Interviewer: The target is a DUF4440 domain-containing protein from Ignavibacteria, possibly a single domain of it: MKLTKSLIGILFLFTHSVYAQHDDRKQELMNVDAQFSKLSEARGVNEAFISYLAEDGVLLRPNNFPILGKEIIKERFFSRPDSGYALTWKPLYADIAQSGELGYTCGIYEFKAMDPEGKPIIGNGTYVSVWKKDQFGNWKLVLDTGNEGLESTLK

The starting design is a 73-residue minibinder: MDTREEREARRRRGYDASLPIFNLYKDGDITYRELWDRMRNELGISPDDARAVLARKFMRYGVFDGDDRRRRR

Where do they meet?

Designer: The binder's second helix lies against target residues Asp115, Pro116 and Glu117. Its third helix crosses strands bearing Tyr109, Phe111, Ile121 and Glu148, and the following loop reaches the target's Arg80 and Tyr85. Nothing here is measured: the structures are models, and each effect on binding is a computed judgment of the modelled interface.

Interviewer: Each candidate is compared with the working design, the best so far. What do the binder mutations R51K, L54V, G62D and R70K do?

Designer: They are predicted to be strongly damaging. Arg51, in the third helix, forms a salt bridge with target Asp115 and lies against Lys119 and Ile121. Lysine keeps the charge but loses the bridge, and the binder shifts. That may matter, though four mutations share the blame.

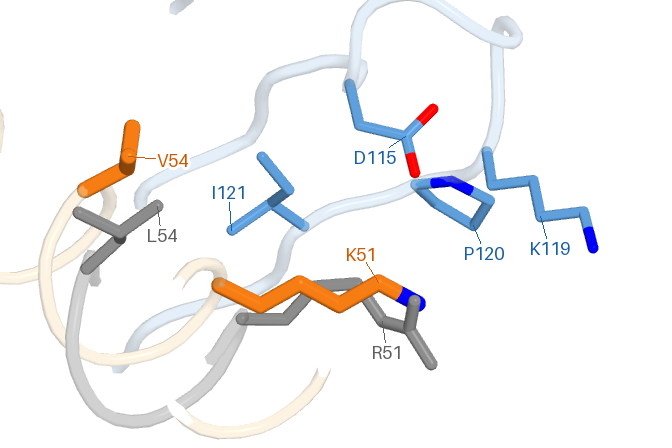
R51K and L54V near target Asp115, Lys119 and Ile121, with old side chains gray, new ones orange and target residues blue. Each close-up shows one of several predicted models, with close polar atoms joined by dashes; the text counts only contacts that most of the models share.

Interviewer: And R33D, W36H, Y61H and F64W?

Designer: This candidate is also predicted to be strongly damaging. In the second helix, histidine loses Trp36's hydrogen bond to target Glu117. In the loop, tryptophan gives up Phe64's packing against target Phe111 and Ala113. Both ends of the interface lose contacts.

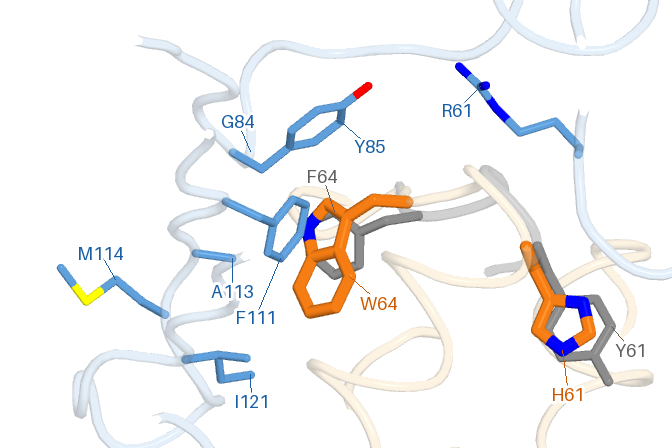
F64W and Y61H with target Arg61, Tyr85, Phe111 and Ala113.

Interviewer: What about M59K alone?

Designer: It is predicted to be highly damaging. Met59, in the third helix, rests on target Leu87, Tyr109 and Phe111, and its backbone hydrogen-bonds to target Arg61. Lysine keeps only the Tyr109 contact. A positive charge probably suits neither this hydrophobic patch nor the neighboring arginine.

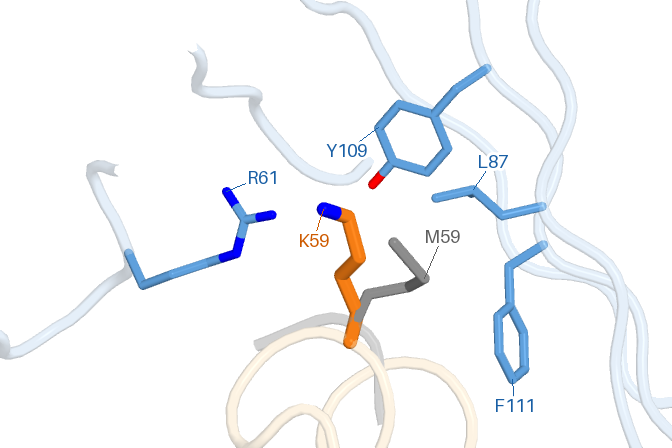
M59K with target Arg61, Leu87, Tyr109 and Phe111.

Interviewer: How do Y32V, R56F, R60Y and R71E fare?

Designer: Together they are predicted to be damaging. Valine cannot make Tyr32's hydrogen bond to the backbone of target Met114, and phenylalanine cannot make Arg56's salt bridge to target Glu148. Tyr60 finds the backbone of target Gly146 in a shifted pose, apparently without compensating.

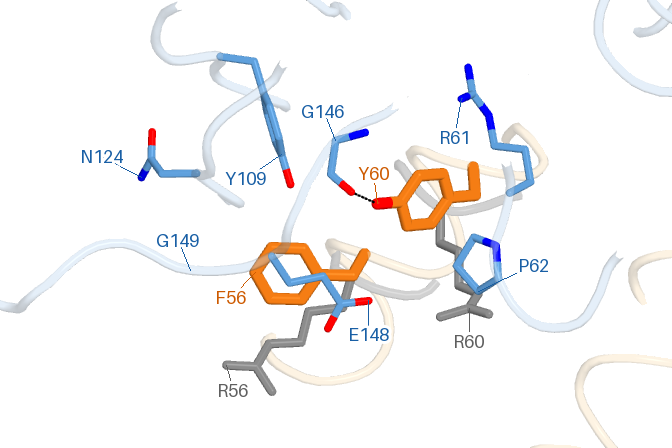
R60Y and R56F near target Arg61, Gly146 and Glu148, with the old binder overlaid on the new pose.

Interviewer: What of L54F, Y61I, G62N and V63D?

Designer: That set is predicted to be damaging. Phe54 gains packing on target Phe111 and Ile121, and Ile61 reaches Gly146 and Asn147. But the binder moves, losing the hydrogen bonds from its Val63 backbone to target Arg80 and from Trp36 to target Glu117. The new packing may come at their expense.

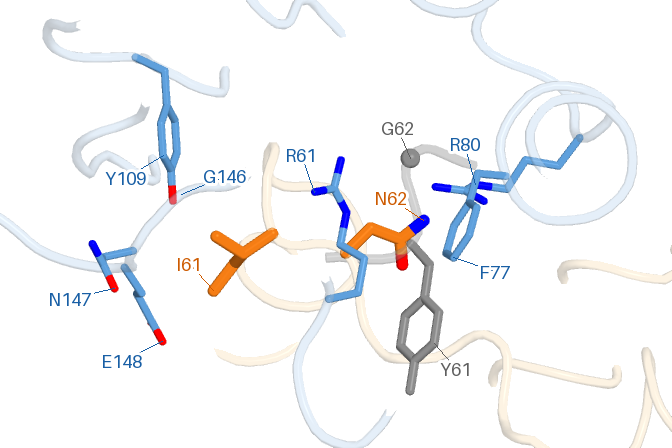
Y61I and G62N near target Phe77, Arg80, Gly146 and Asn147, with the old binder superposed on the new pose.

Interviewer: And R51F by itself?

Designer: It is predicted to be severely damaging. No reliable binding arrangement emerges, so there are no new contacts to read. Phenylalanine cannot pair with target Asp115, which suggests that the arginine supplies more than bulk.

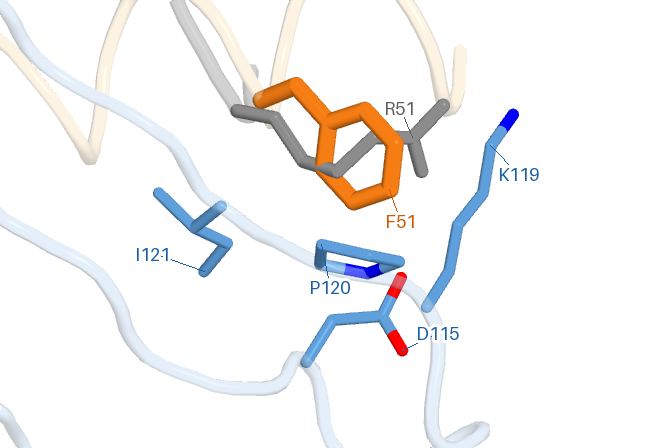
R51F with target Asp115, Lys119 and Ile121.

Interviewer: What happens with K26Y, W36K, R51H and R70M?

Designer: The combination is predicted to be strongly damaging. Lys36 makes a salt bridge to target Glu117 but loses tryptophan's packing on Asp115 and Pro116. His51 hydrogen-bonds to the backbone of target Pro120 and leaves Asp115. The new polar contacts seem poor substitutes, though no mutation is isolated.

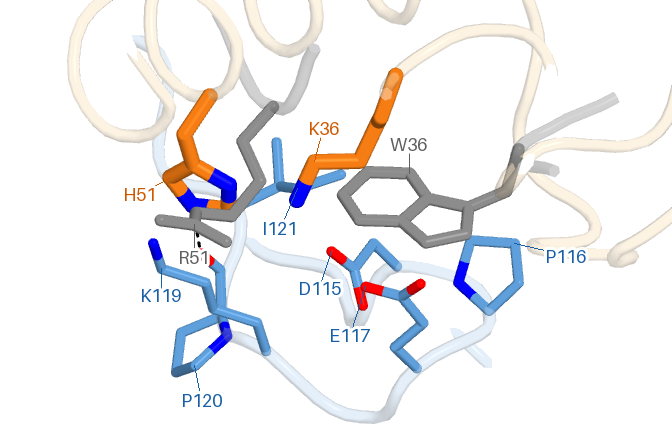
R51H and W36K with target Asp115, Pro116, Glu117 and Pro120.

Interviewer: What about Y15F?

Designer: This one is predicted to be advantageous and enters the working design. Neither residue at this first-helix position makes lasting contact with the target. Elsewhere, binder Met59 trades target Leu87 for Gly123, Val63 settles on Tyr85, and Phe64 moves to Arg80. Removing the hydroxyl may act indirectly; the contacts don't explain the gain.

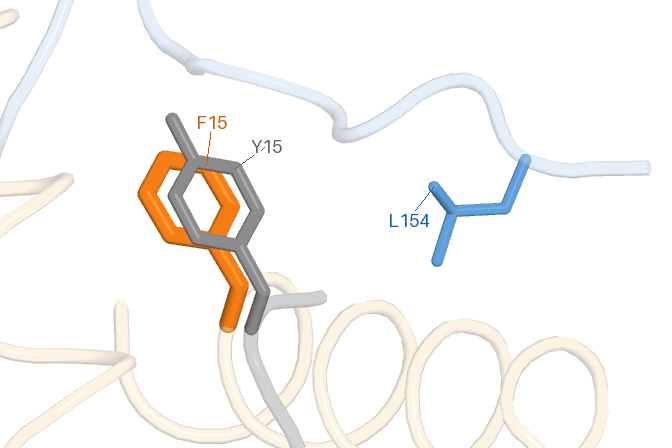
Y15F with target Leu154.

Interviewer: From there, E8Q, A55L, D68N and R69L?

Designer: They are predicted to be damaging. In the third helix, Leu55 packs against target Phe111 and residues 121 to 123, filling a surface where alanine makes little contact. However, the binder shifts, Asn68 loses Asp68's contact with target Pro81, and Leu54 leaves target Ile121. Leucine's own effect is unresolved.

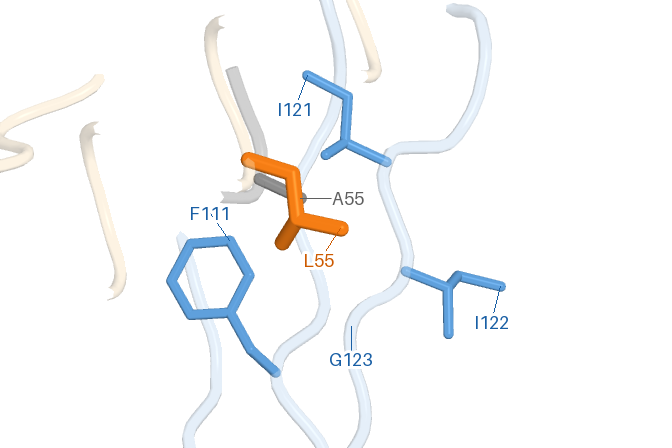
A55L with target Phe111, Ile121, Ile122 and Gly123.

Interviewer: And L54V, A55L, R56K and F58W?

Designer: This candidate is predicted to be damaging too. Lys56 preserves the salt bridge to target Glu148, and Trp58 spreads beyond Phe111 to Leu87 and Tyr109. Binder Met59 loses target Phe111 as the pose changes, so the enlarged side chains may be competing for one patch.

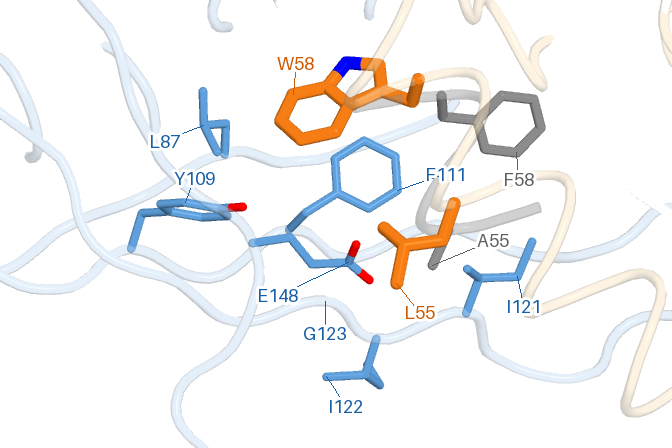
F58W and A55L with target Leu87, Tyr109, Phe111 and Gly123.

Interviewer: How about R33K, M59F, R60N and G62L?

Designer: These are predicted to be damaging. Lys33 loses arginine's hydrogen bond to the backbone of target Pro116. Phe59 gains target Leu87 but gives up Phe111, Gly123 and the backbone bond to Arg61. Asn60's hydrogen bonds to target Arg61 and Glu148 apparently fall short of repaying that.

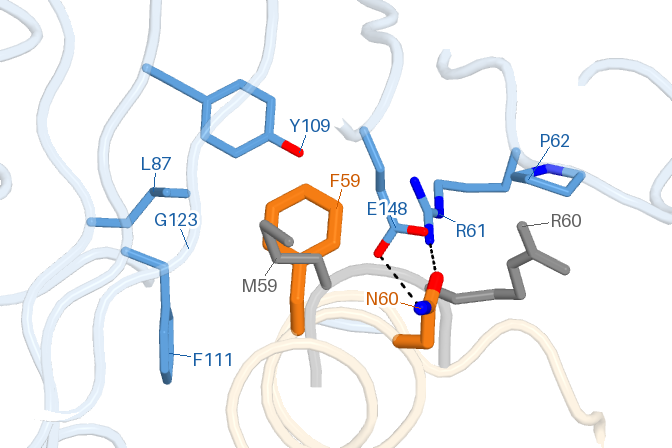
M59F and R60N with target Arg61, Leu87, Phe111 and Glu148.

Interviewer: What does K26L do?

Designer: It is predicted to be damaging. Neither side chain at this first-helix position holds a contact with the target. Binder Phe64 moves from target Arg80 to Tyr85, which Val63 leaves, but the cause of the decline is unclear.

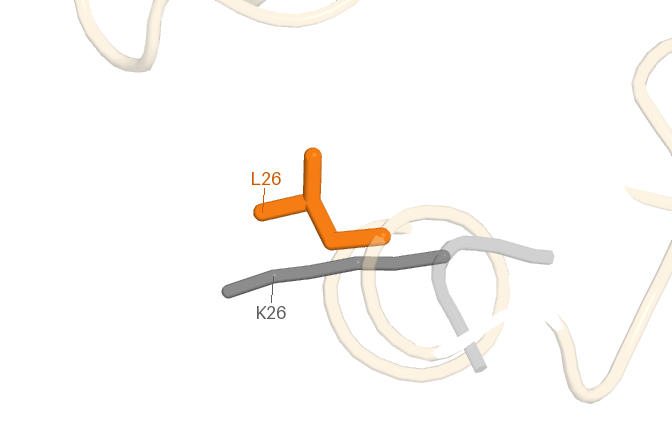
K26L, with no target residue near enough to draw.

Interviewer: And W36Y, A55T, F58R and R60Y?

Designer: They are predicted to be severely damaging. The complex has no dependable modelled arrangement. Plausibly, Trp36's fit against target residues 115 to 117 is missed, or arginine is unsuited to replacing Phe58 against target Phe111.

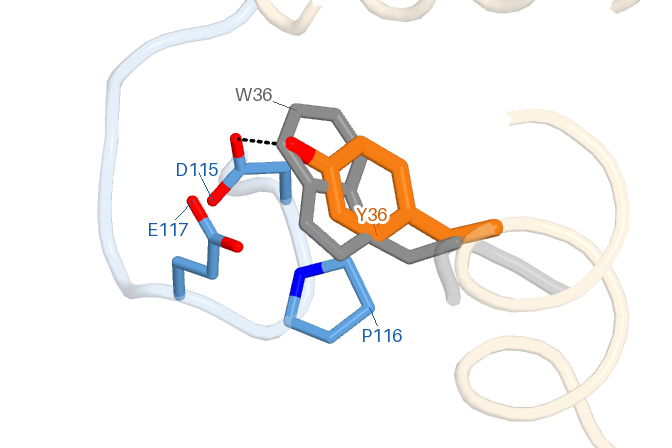
W36Y with target Asp115, Pro116 and Glu117.

Interviewer: What about R4H, F58L, M59F and Y61Q?

Designer: That group is predicted to be strongly damaging. His4 loses the first helix's salt bridge to target Glu151. Leu58 and Phe59 both touch target Phe111, but position 59 again loses its backbone bond to target Arg61. Keeping these positions hydrophobic does not rescue this combination.

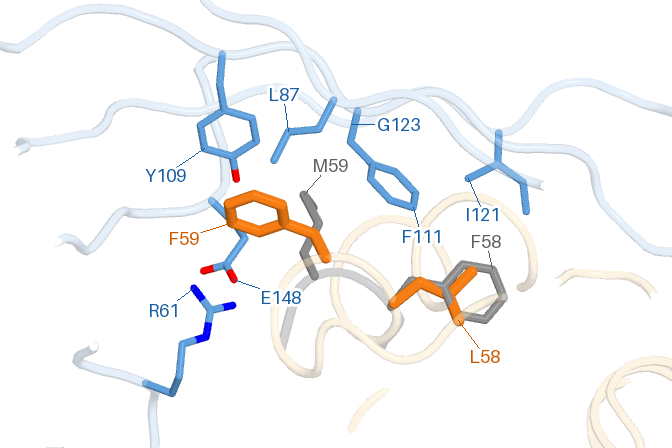
M59F and F58L with target Arg61, Tyr109 and Phe111.

Interviewer: And A55L, R60A, F64G and G66L?

Designer: Together they are predicted to be advantageous, and all four join the working design. Leu55 covers target Phe111, Ile121 and Gly123. Ala60 keeps arginine's contact with target Pro62, while its backbone bond switches from Arg61 to Asn64. In the binder's loop, Gly64 gives up packing on target Arg80, and Leu66 gains Gly84 and Tyr85.

Shrinking two side chains may let the binder resettle around the new leucines. No single mutation earns the credit, especially as A55L also appears in two damaging candidates.

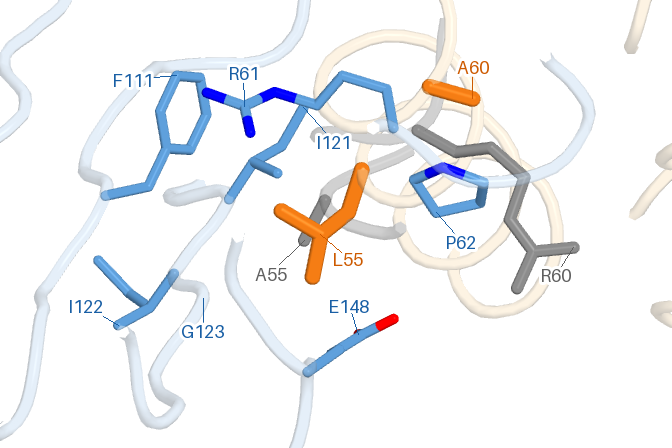
R60A and A55L with target Arg61, Pro62, Phe111 and Ile121.

Interviewer: What does L66N do to that design?

Designer: It is predicted to be tolerated, with no clear change, so leucine stays. Asparagine loses target Tyr85 and only grazes Gly84, suggesting that this packing is dispensable.

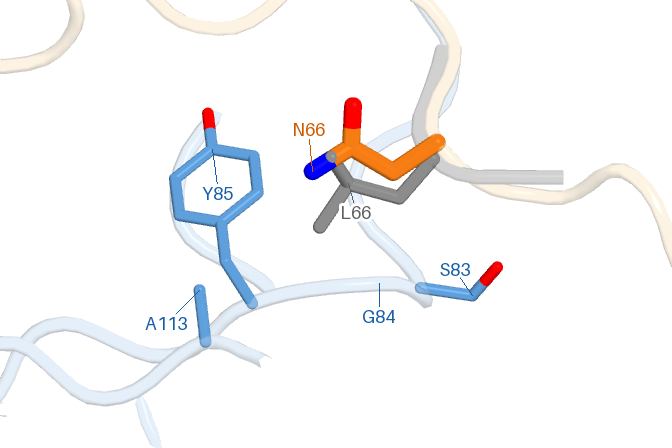
L66N with target Gly84 and Tyr85.

Interviewer: And K26E?

Designer: The charge reversal is predicted to be tolerated, though it is not adopted. In the current pose, Lys26 hydrogen-bonds to the backbone of target Arg76. Glutamate loses that but keeps its own backbone bond to target Arg80. Given leucine's earlier result, polarity may matter more than the sign of the charge, although the poses differ.

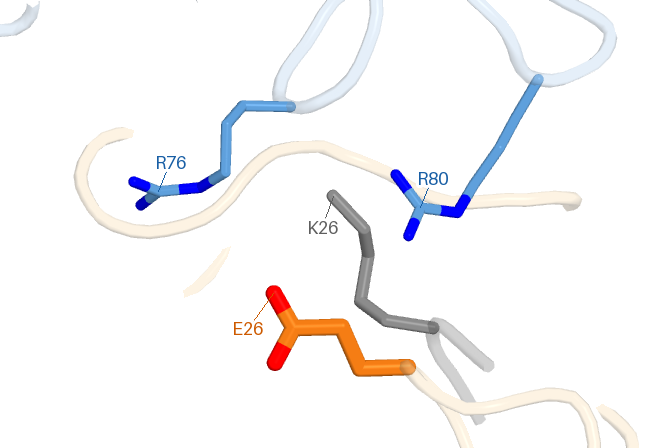
K26E with target Arg76 and Arg80.

Interviewer: What about V63P?

Designer: Proline is predicted to be tolerated, leaving the working design unchanged. Like valine, it is compact and nonpolar, and it packs against the same target rings, Tyr85 and Phe111.

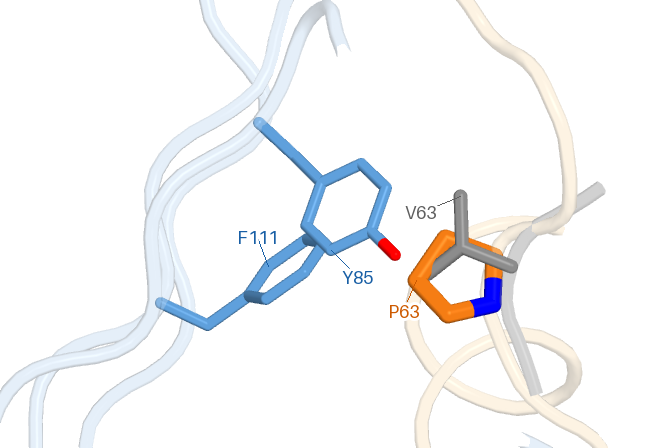
V63P with target Tyr85 and Phe111.

Interviewer: And G64P?

Designer: It is predicted to be tolerated, and is not carried forward. Both residues merely brush target Arg80. Binder Lys26 loses its hydrogen bonds while Val63 gains one to Arg80, perhaps an even trade. Glycine's flexibility seems unnecessary.

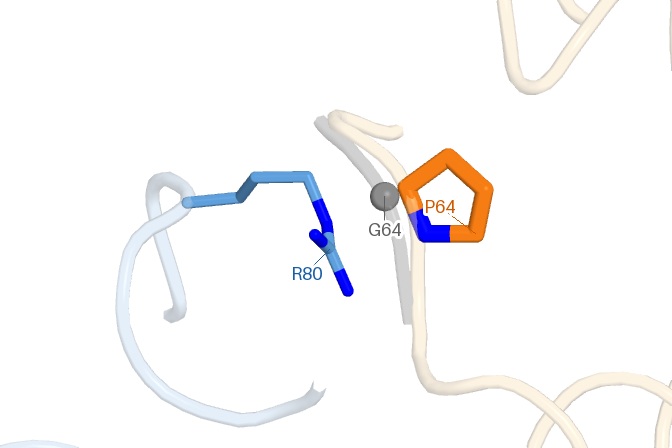
G64P with target Arg80.

Interviewer: Which design is best overall?

Designer: The one carrying Y15F, A55L, R60A, F64G and G66L. Its modelled interface is confident, and it is predicted to be far better than the start.

Its sequence is: MDTREEREARRRRGFDASLPIFNLYKDGDITYRELWDRMRNELGISPDDARAVLLRKFMAYGVGDLDDRRRRR

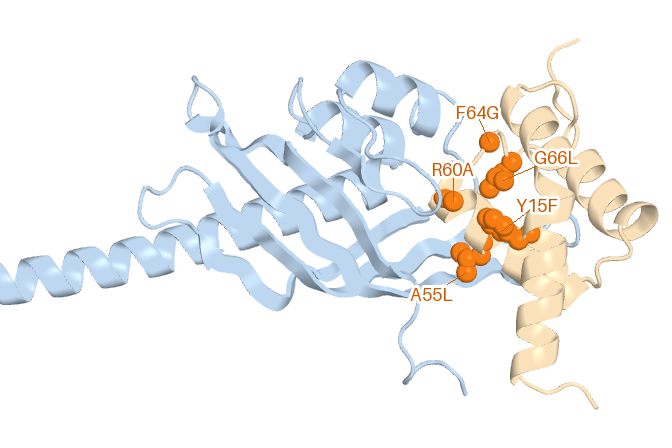
The final complex, with the target pale blue, the binder pale orange and side chains that differ from the start as orange spheres.

Interviewer: What does this target want from a binder?

Designer: The predictions favor arginine at binder position 51, paired with target Asp115, and methionine at 59, against target Phe111. Single mutations support both. Evidence from combinations favors keeping Tyr32, Arg33 and Trp36, which pack and hydrogen-bond along target residues 114 to 117, and the nonpolar Leu54, Leu55 and Phe58 over target Phe111 and Ile121.

The models also prefer phenylalanine at binder position 15, a polar residue at 26 and, alongside Leu55, small residues at 60 and 64. Valine or proline suits 63, and 66 accepts leucine or asparagine. They argue against replacing Arg51, putting positive charge on the Phe111 patch, or adding bulk that displaces existing contacts.